Scientist: How does a minibinder grip a surface where exposed leucines and a tyrosine sit among both positive and negative charges? That is the problem at this site on a bacterial RNase H type-1 domain-containing protein.

The target is: MNFTQKTLILNLFTDGGSRGNPGPAGYGFVVYDVTNPSTTDSAKEGLPADRHGAGIVLEKCGKYLGTQTNNQAEYEGLEAGVTWVLEHHPESELNIFMDSLLIVNQIKGVYRVKHPMLTPYHRRIMAILRQISKYSIQHVRREYNTVADSLANIAMDNKLIG

The starting binder is: QDLFENVDLSDPDDRGEVVKALVFFRAQPDNEQGEAIMDLLREQYGPELAAAIRREVEAAYRAQ

A model of the two together, with the target as the first chain:
Amino acid sequence: MNFTQKTLILNLFTDGGSRGNPGPAGYGFVVYDVTNPSTTDSAKEGLPADRHGAGIVLEKCGKYLGTQTNNQAEYEGLEAGVTWVLEHHPESELNIFMDSLLIVNQIKGVYRVKHPMLTPYHRRIMAILRQISKYSIQHVRREYNTVADSLANIAMDNKLIG
Amino acid sequence: QDLFENVDLSDPDDRGEVVKALVFFRAQPDNEQGEAIMDLLREQYGPELAAAIRREVEAAYRAQ
């Protein structure tokens, strides 16, 4: 048994979308514990992926949001994911992955957030991230974000189909 | 800061994300950020690709 505590390293993948813009919307997120690295087929050019073998799943969530824009849904998923991490693992090193280039660059501070519908999300998320020990965020291609995408779609499908 | 980190403009999905961001900025009361991104595209990838992307952005903006 290892009694030395090791810094927890988490990979958070989030996705949000709507059917119509605005339209019925949902988000998904998944959190992986990747503290103990392993070889995976997701290591193409060093980019992370949410495919099988990416780490130990700590949480999966999907939620129907009612009518929203695509960008609102993306921010909702990000806020939900980082909120979960703050509540459960504020001491972690958090790596965040999204397939929305706009949102990623807004969180990085490369794009300024001026739209009044998005500014409140950005402000709340930055306040959450300041409380987490260490974080990074980067854009990933959609094929590397399939679990979060599926969770969002399942949440929307369950509301609309069933 | 690399605005195009992990972006491959020959990949339709990555190009689509760039176009969507530029359409979002195009729809704002001022397009200062969109024009700055277009300048960087021209500098990094050349005027022909930047012009093609601008045409895609205008077409997508008109279609919504």
């Amino acid at each position: 048994m290892n009694f030395t505590q090791k810094t927890l390293i988490l990979n958070l993948f989030t996705d949000g979308g709507s059917r119509g813009n605005p339209g019925p919307a949902g988000y998904g997120f998944v959190v992986y514990d990747v503290t103990n690295p392993s070889t995976t087929d997701s290591a193409k050019e060093g980019l992370p992926a949410d495919r099988h073998g990416a780490g130990i799943v700590l949480e999966k969530c999907g939620k129907y949001l009612g009518t929203q824009t695509n960008n609102q849904a993306e921010y909702e998923g990000l806020e939900a994911g980082v909120t979960w991490v703050l509540e459960h693992h504020p001491e972690s090193e958090l790596n965040i992955f999204m397939d929305s280039l706009l949102i990623v660059n807004q969180i990085k501070g490369v794009y300024r957030v001026k739209h009044p519908m998005l500014t409140p999300y950005h402000r709340r998320i930055m306040a959450i991230l300041r409380q987490i020990s260490k974080y990074s965020i980067q854009h990933v291609r959609r094929e590397y974000n399939t679990v979060a995408d599926s969770l969002a779609n399942i949440a929307m499908d369950n509301k609309l189909i069933g | 800061q690399d605005l195009f980190e992990n972006v491959d403009l020959s990949d339709p999905d990555d190009r689509g994300e760039v176009v969507k961001a530029l359409v979002f900025f195009r729809a704002q009361p001022d397009n200062e950020q969109g024009e700055a991104i277009m300048d960087l595209l021209r500098e990094q990838y050349g005027p022909e690709l930047a012009a093609a992307i601008r045409r895609e952005v205008e077409a997508a903006y008109r279609a919504q």

Colleague: All structures and binding effects here are computed, and only experiments could confirm them. Each round compares one binder substitution with the parent sequence, the best design so far.

Scientist: Take Q to H at position 33, in helix 2. Q33 rests against target Y111 and R112 and hydrogen bonds to the R112 backbone.

Colleague: That is predicted to weaken binding. No reliable bound arrangement emerges, so I can only infer that histidine cannot reproduce glutamine's reach and hydrogen bond.

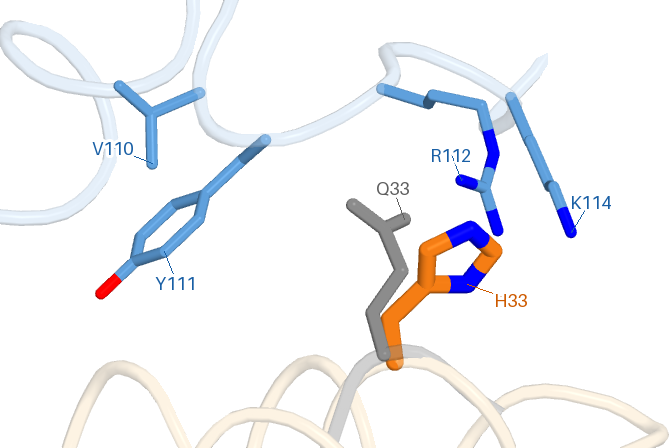
Q to H at position 33, overlaid on the parent pose, with the old side chain gray, the new orange, and target Y111 and R112 blue. In every panel, a dashed line is a polar contact in that particular model; some don't hold up in repeat predictions, and the text doesn't count them.

Scientist: What about E to D at position 17, in helix 1? E17 lies near target D99, hydrogen bonds to the L101 backbone and forms a salt bridge with R142.

Colleague: It is expected to reduce affinity. The binder's placement becomes uncertain; perhaps the shorter acid cannot reach the same partners.

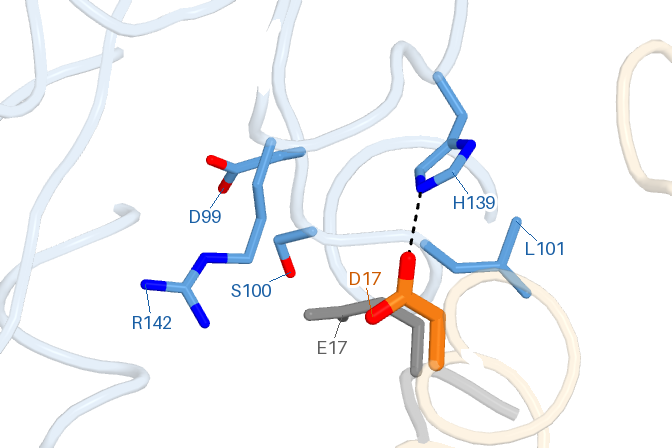
E to D at position 17, with target D99, L101 and R142.

Scientist: And V to L at position 7, a loop residue touching target L101?

Colleague: Predicted binding is about the same, so valine stays. Leucine also touches L101, but nearby binder residues lose contacts with target Y111, K108 and Q138. The extra bulk apparently offers no net benefit.

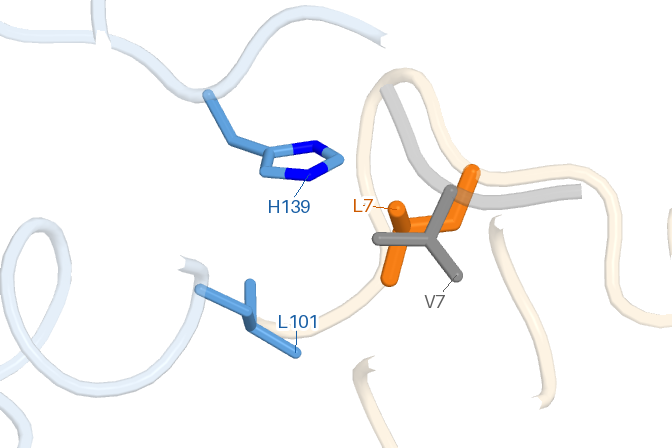
V to L at position 7, with target L101 and H139.

Scientist: Binder D13, in helix 1, sits near the similarly charged target E143. What does D to P at position 13 do?

Colleague: Weaker binding is predicted, with no dependable pose. Proline removes the like charge, but its rigid ring may distort the helix.

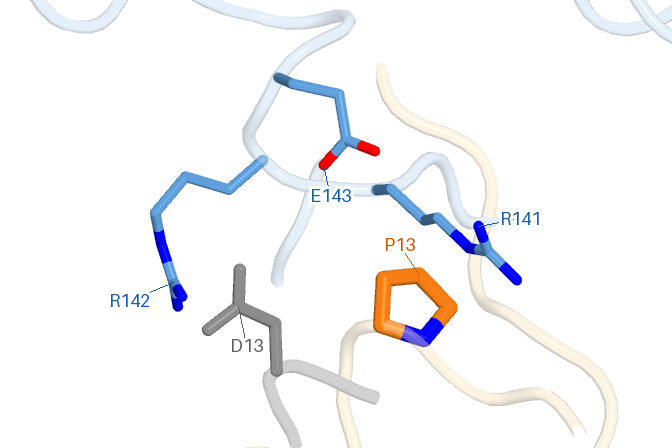
D to P at position 13, overlaid on the parent pose, with target R141, R142 and E143.

Scientist: Try D to H at position 11. This loop aspartate lies against target R141, forming a salt bridge, and is close to E143.

Colleague: This is expected to enhance affinity greatly, and H11 enters the parent sequence. Histidine still touches R141 without the salt bridge, while binder N6 loses its hydrogen bond to target Q138. Relief from repulsion by E143 may outweigh both losses.

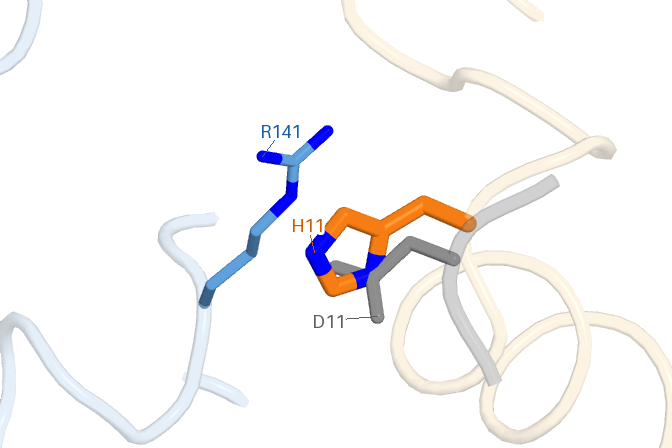
D to H at position 11, with target R141.

Scientist: Next is Q to L at position 1, where the binder's opening loop meets target V110.

Colleague: Affinity is expected to change little, and Q1 remains. Leucine keeps that contact, and binder H11 gains a hydrogen bond to target R141. Either side chain seems adequate beside V110.

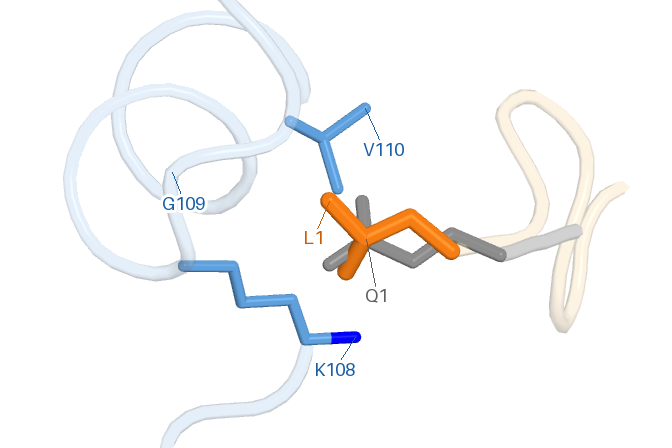
Q to L at position 1, with target K108 and V110.

Scientist: How about V to W at position 18? This helix 1 valine only grazes target L101.

Colleague: The substitution is predicted to weaken binding sharply. Tryptophan settles against L101, and binder D14 and E32 gain contacts with target R141 and K114, respectively. Those gains do not explain the result; possibly the large ring strains the binder's own packing.

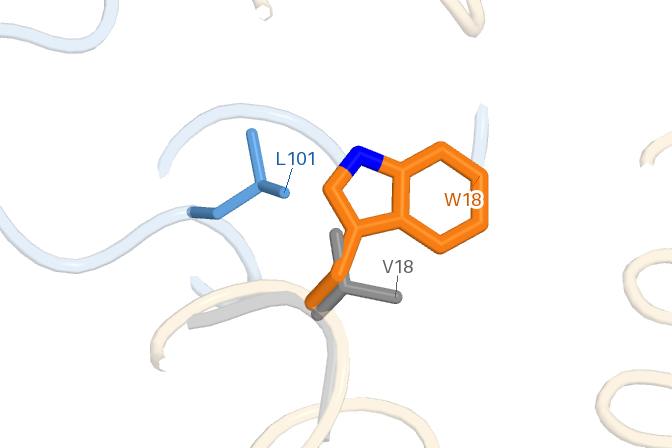
V to W at position 18, with target L101.

Scientist: This round repeats E to D at position 17, now with H11 present. Here E17 touches target L101 and H139 and hydrogen bonds to the L101 backbone.

Colleague: Again, reduced affinity is expected. Aspartate hydrogen bonds to H139 instead. The binder gains contacts elsewhere with target Q138, R141 and L101, and loses one with V110. Glutamate's length probably matters for reaching the backbone.

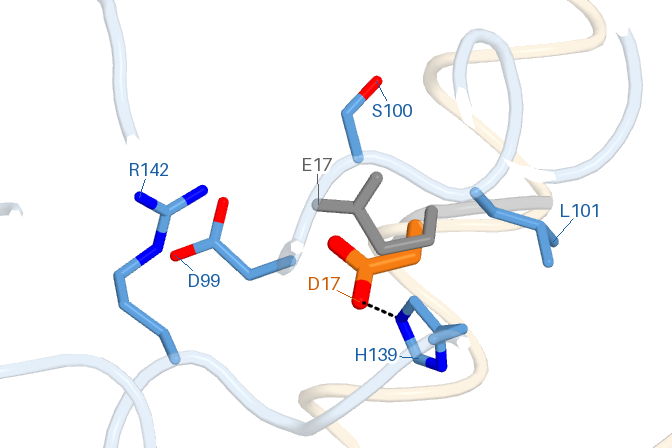
E to D at position 17, with target L101 and H139.

Scientist: What of D to W at position 8? In the parent sequence, this loop residue just brushes target R141.

Colleague: Binding is predicted to weaken greatly, and the complex has no trustworthy arrangement. The sparse contact explains little, though a small acid may help shape the loop.

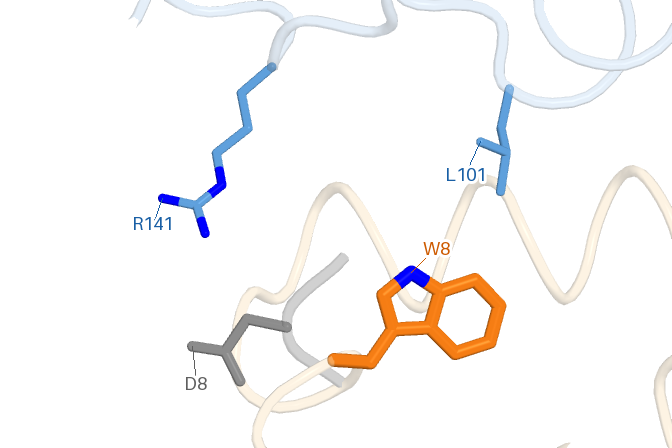
D to W at position 8, overlaid on the parent pose, with target L101 and R141.

Scientist: And E to R at position 17, replacing the glutamate that meets target H139 and the L101 backbone?

Colleague: That is expected to reduce affinity severely. No convincing pose results. Reversing the charge likely sacrifices the backbone hydrogen bond and brings a positive group toward the target's arginines.

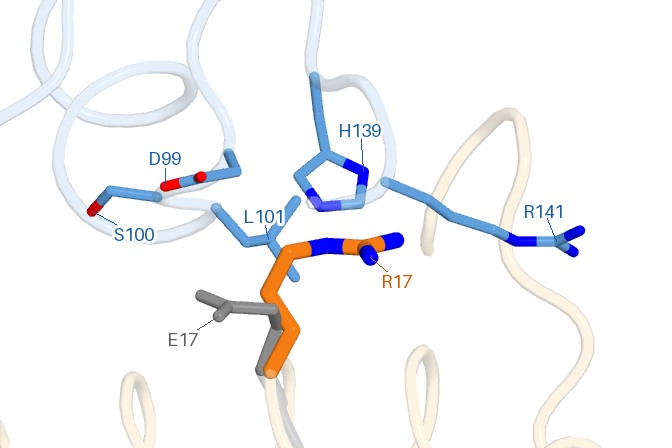
E to R at position 17, overlaid on the parent pose, with target L101, H139 and R141.

Scientist: Consider Q to E at position 28, a loop residue that scarcely reaches target H115.

Colleague: It is predicted to strengthen binding, so E28 joins H11 in the parent sequence. Glutamate lies against target K114. No salt bridge appears, but attraction between opposite charges plausibly helps.

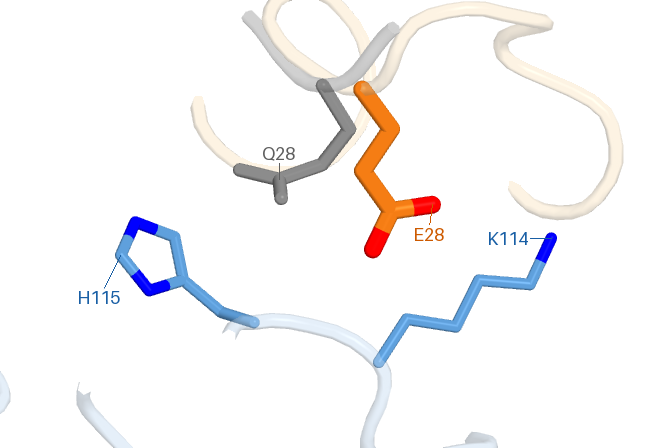
Q to E at position 28, with target K114 and H115.

Scientist: In helix 2, binder I37 leans on target Y111. What happens with I to T at position 37?

Colleague: Much stronger binding is predicted, and T37 is carried forward. Threonine hydrogen bonds to Y111, suggesting that this tyrosine suits a polar partner here. Hydrogen bonds also appear from the binder's L3 backbone, N6 and D14 to target N105, Q138 and H139, respectively, and may contribute. Binder E17 loses its packing against target L101, as does E28 against K114.

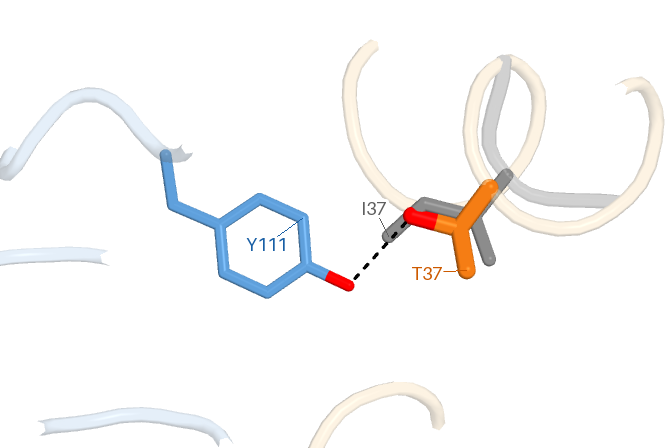
I to T at position 37, with target Y111.

Scientist: Now F to L at position 24, in helix 1. The ring contacts target L102, H115 and L118.

Colleague: This is expected to reduce affinity substantially. Leucine reaches only L102, and contacts shift elsewhere, including loss of binder D14's hydrogen bond to target H139. The broad ring seems necessary to span this patch.

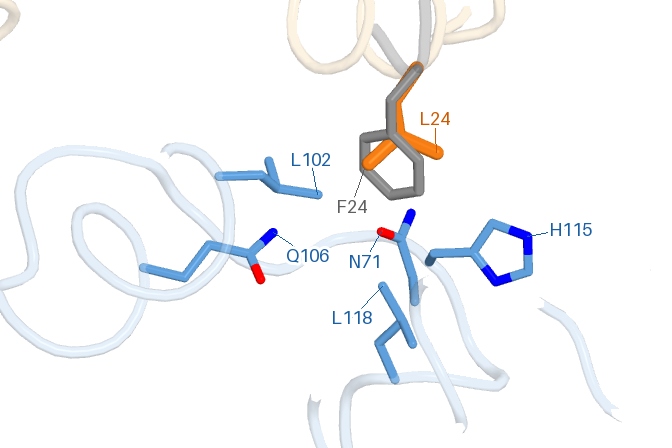
F to L at position 24, with target L102, H115 and L118.

Scientist: What about N to Y at position 6? The loop asparagine hydrogen bonds to target Q138.

Colleague: The prediction is weaker binding. Tyrosine rests against target L47 and Q138 but lacks the hydrogen bond, and added packing apparently does not compensate.

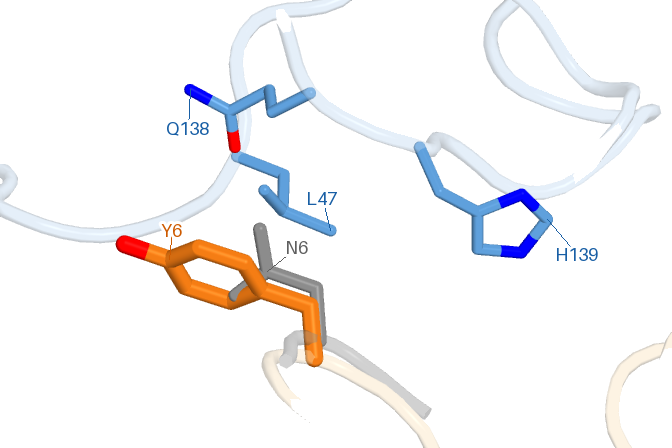
N to Y at position 6, with target L47 and Q138.

Scientist: Take D to T at position 30, a loop residue in a salt bridge with target K114.

Colleague: Expected affinity is roughly unchanged, and D30 is retained. Threonine hardly meets K114, but binder E32 also pairs with that lysine, perhaps making this bridge dispensable.

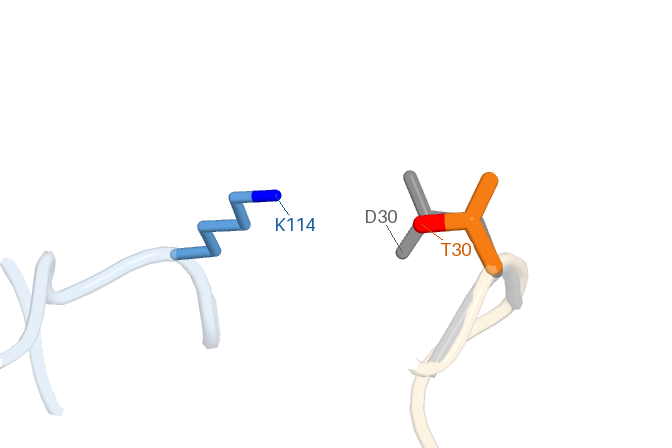
D to T at position 30, with target K114.

Scientist: And D to L at position 14? This helix 1 aspartate hydrogen bonds to target H139 and forms a salt bridge with R141.

Colleague: It is predicted to weaken binding drastically, leaving the pose unresolved. Leucine's side chain can make neither polar interaction, which probably accounts for the loss.

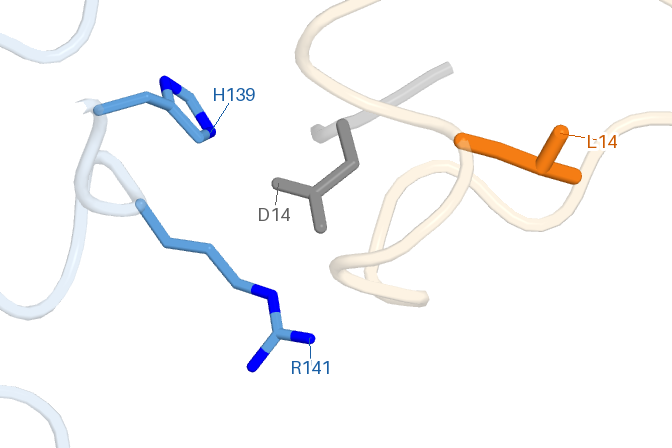
D to L at position 14, overlaid on the parent pose, with target H139 and R141.

Scientist: How does V to L at position 18 fare, given valine's faint contact with target L101?

Colleague: Predicted binding holds about level, so V18 stays. Leucine reaches L101, while binder E17 loses contact with target H139. Together with the tryptophan round, this suggests that modest extra bulk is tolerated but unrewarded.

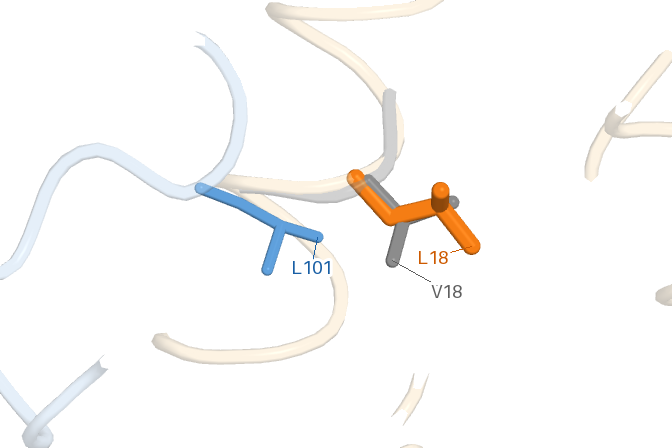
V to L at position 18, with target L101.

Scientist: Which design comes out best overall?

Colleague: The one combining D to H at position 11, Q to E at position 28 and I to T at position 37. It is predicted to bind far more strongly than the start, with a confidently modelled interface.

Its sequence is: QDLFENVDLSHPDDRGEVVKALVFFRAEPDNEQGEATMDLLREQYGPELAAAIRREVEAAYRAQ

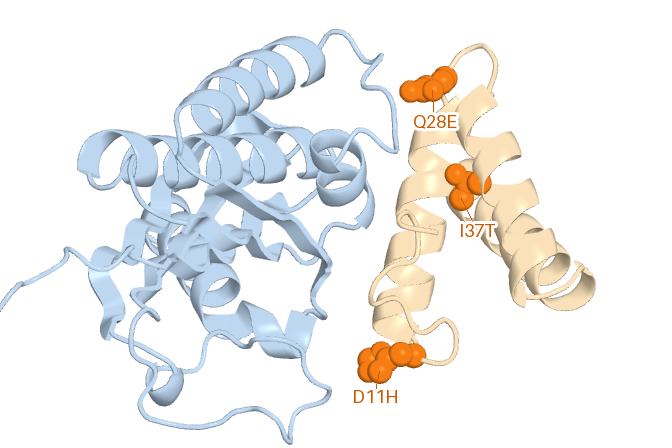
The final complex, with the target pale blue, the binder pale orange and side chains that differ from the start as orange spheres.

Scientist: So what does this target want from a binder?

Colleague: The predictions favor a hydrophobic center with well-placed polar groups around it. Binder F24 spans target L102, H115 and L118, supported by nonpolar L3, V7, A21 and F25. Binder E17 and Q33 reach the target's backbone, D14 supplies an acid for target H139 and R141, and N6 and T37 offer small polar partners to target Q138 and Y111. Histidine is preferred to aspartate at binder position 11, and glutamate to glutamine at 28, near target K114.

They disfavor shrinking F24, shortening E17 or reversing its charge, and making D14 hydrophobic. They also argue against proline at 13, histidine at 33, and large aromatic rings at 6, 8 or 18, even where such a ring adds contacts.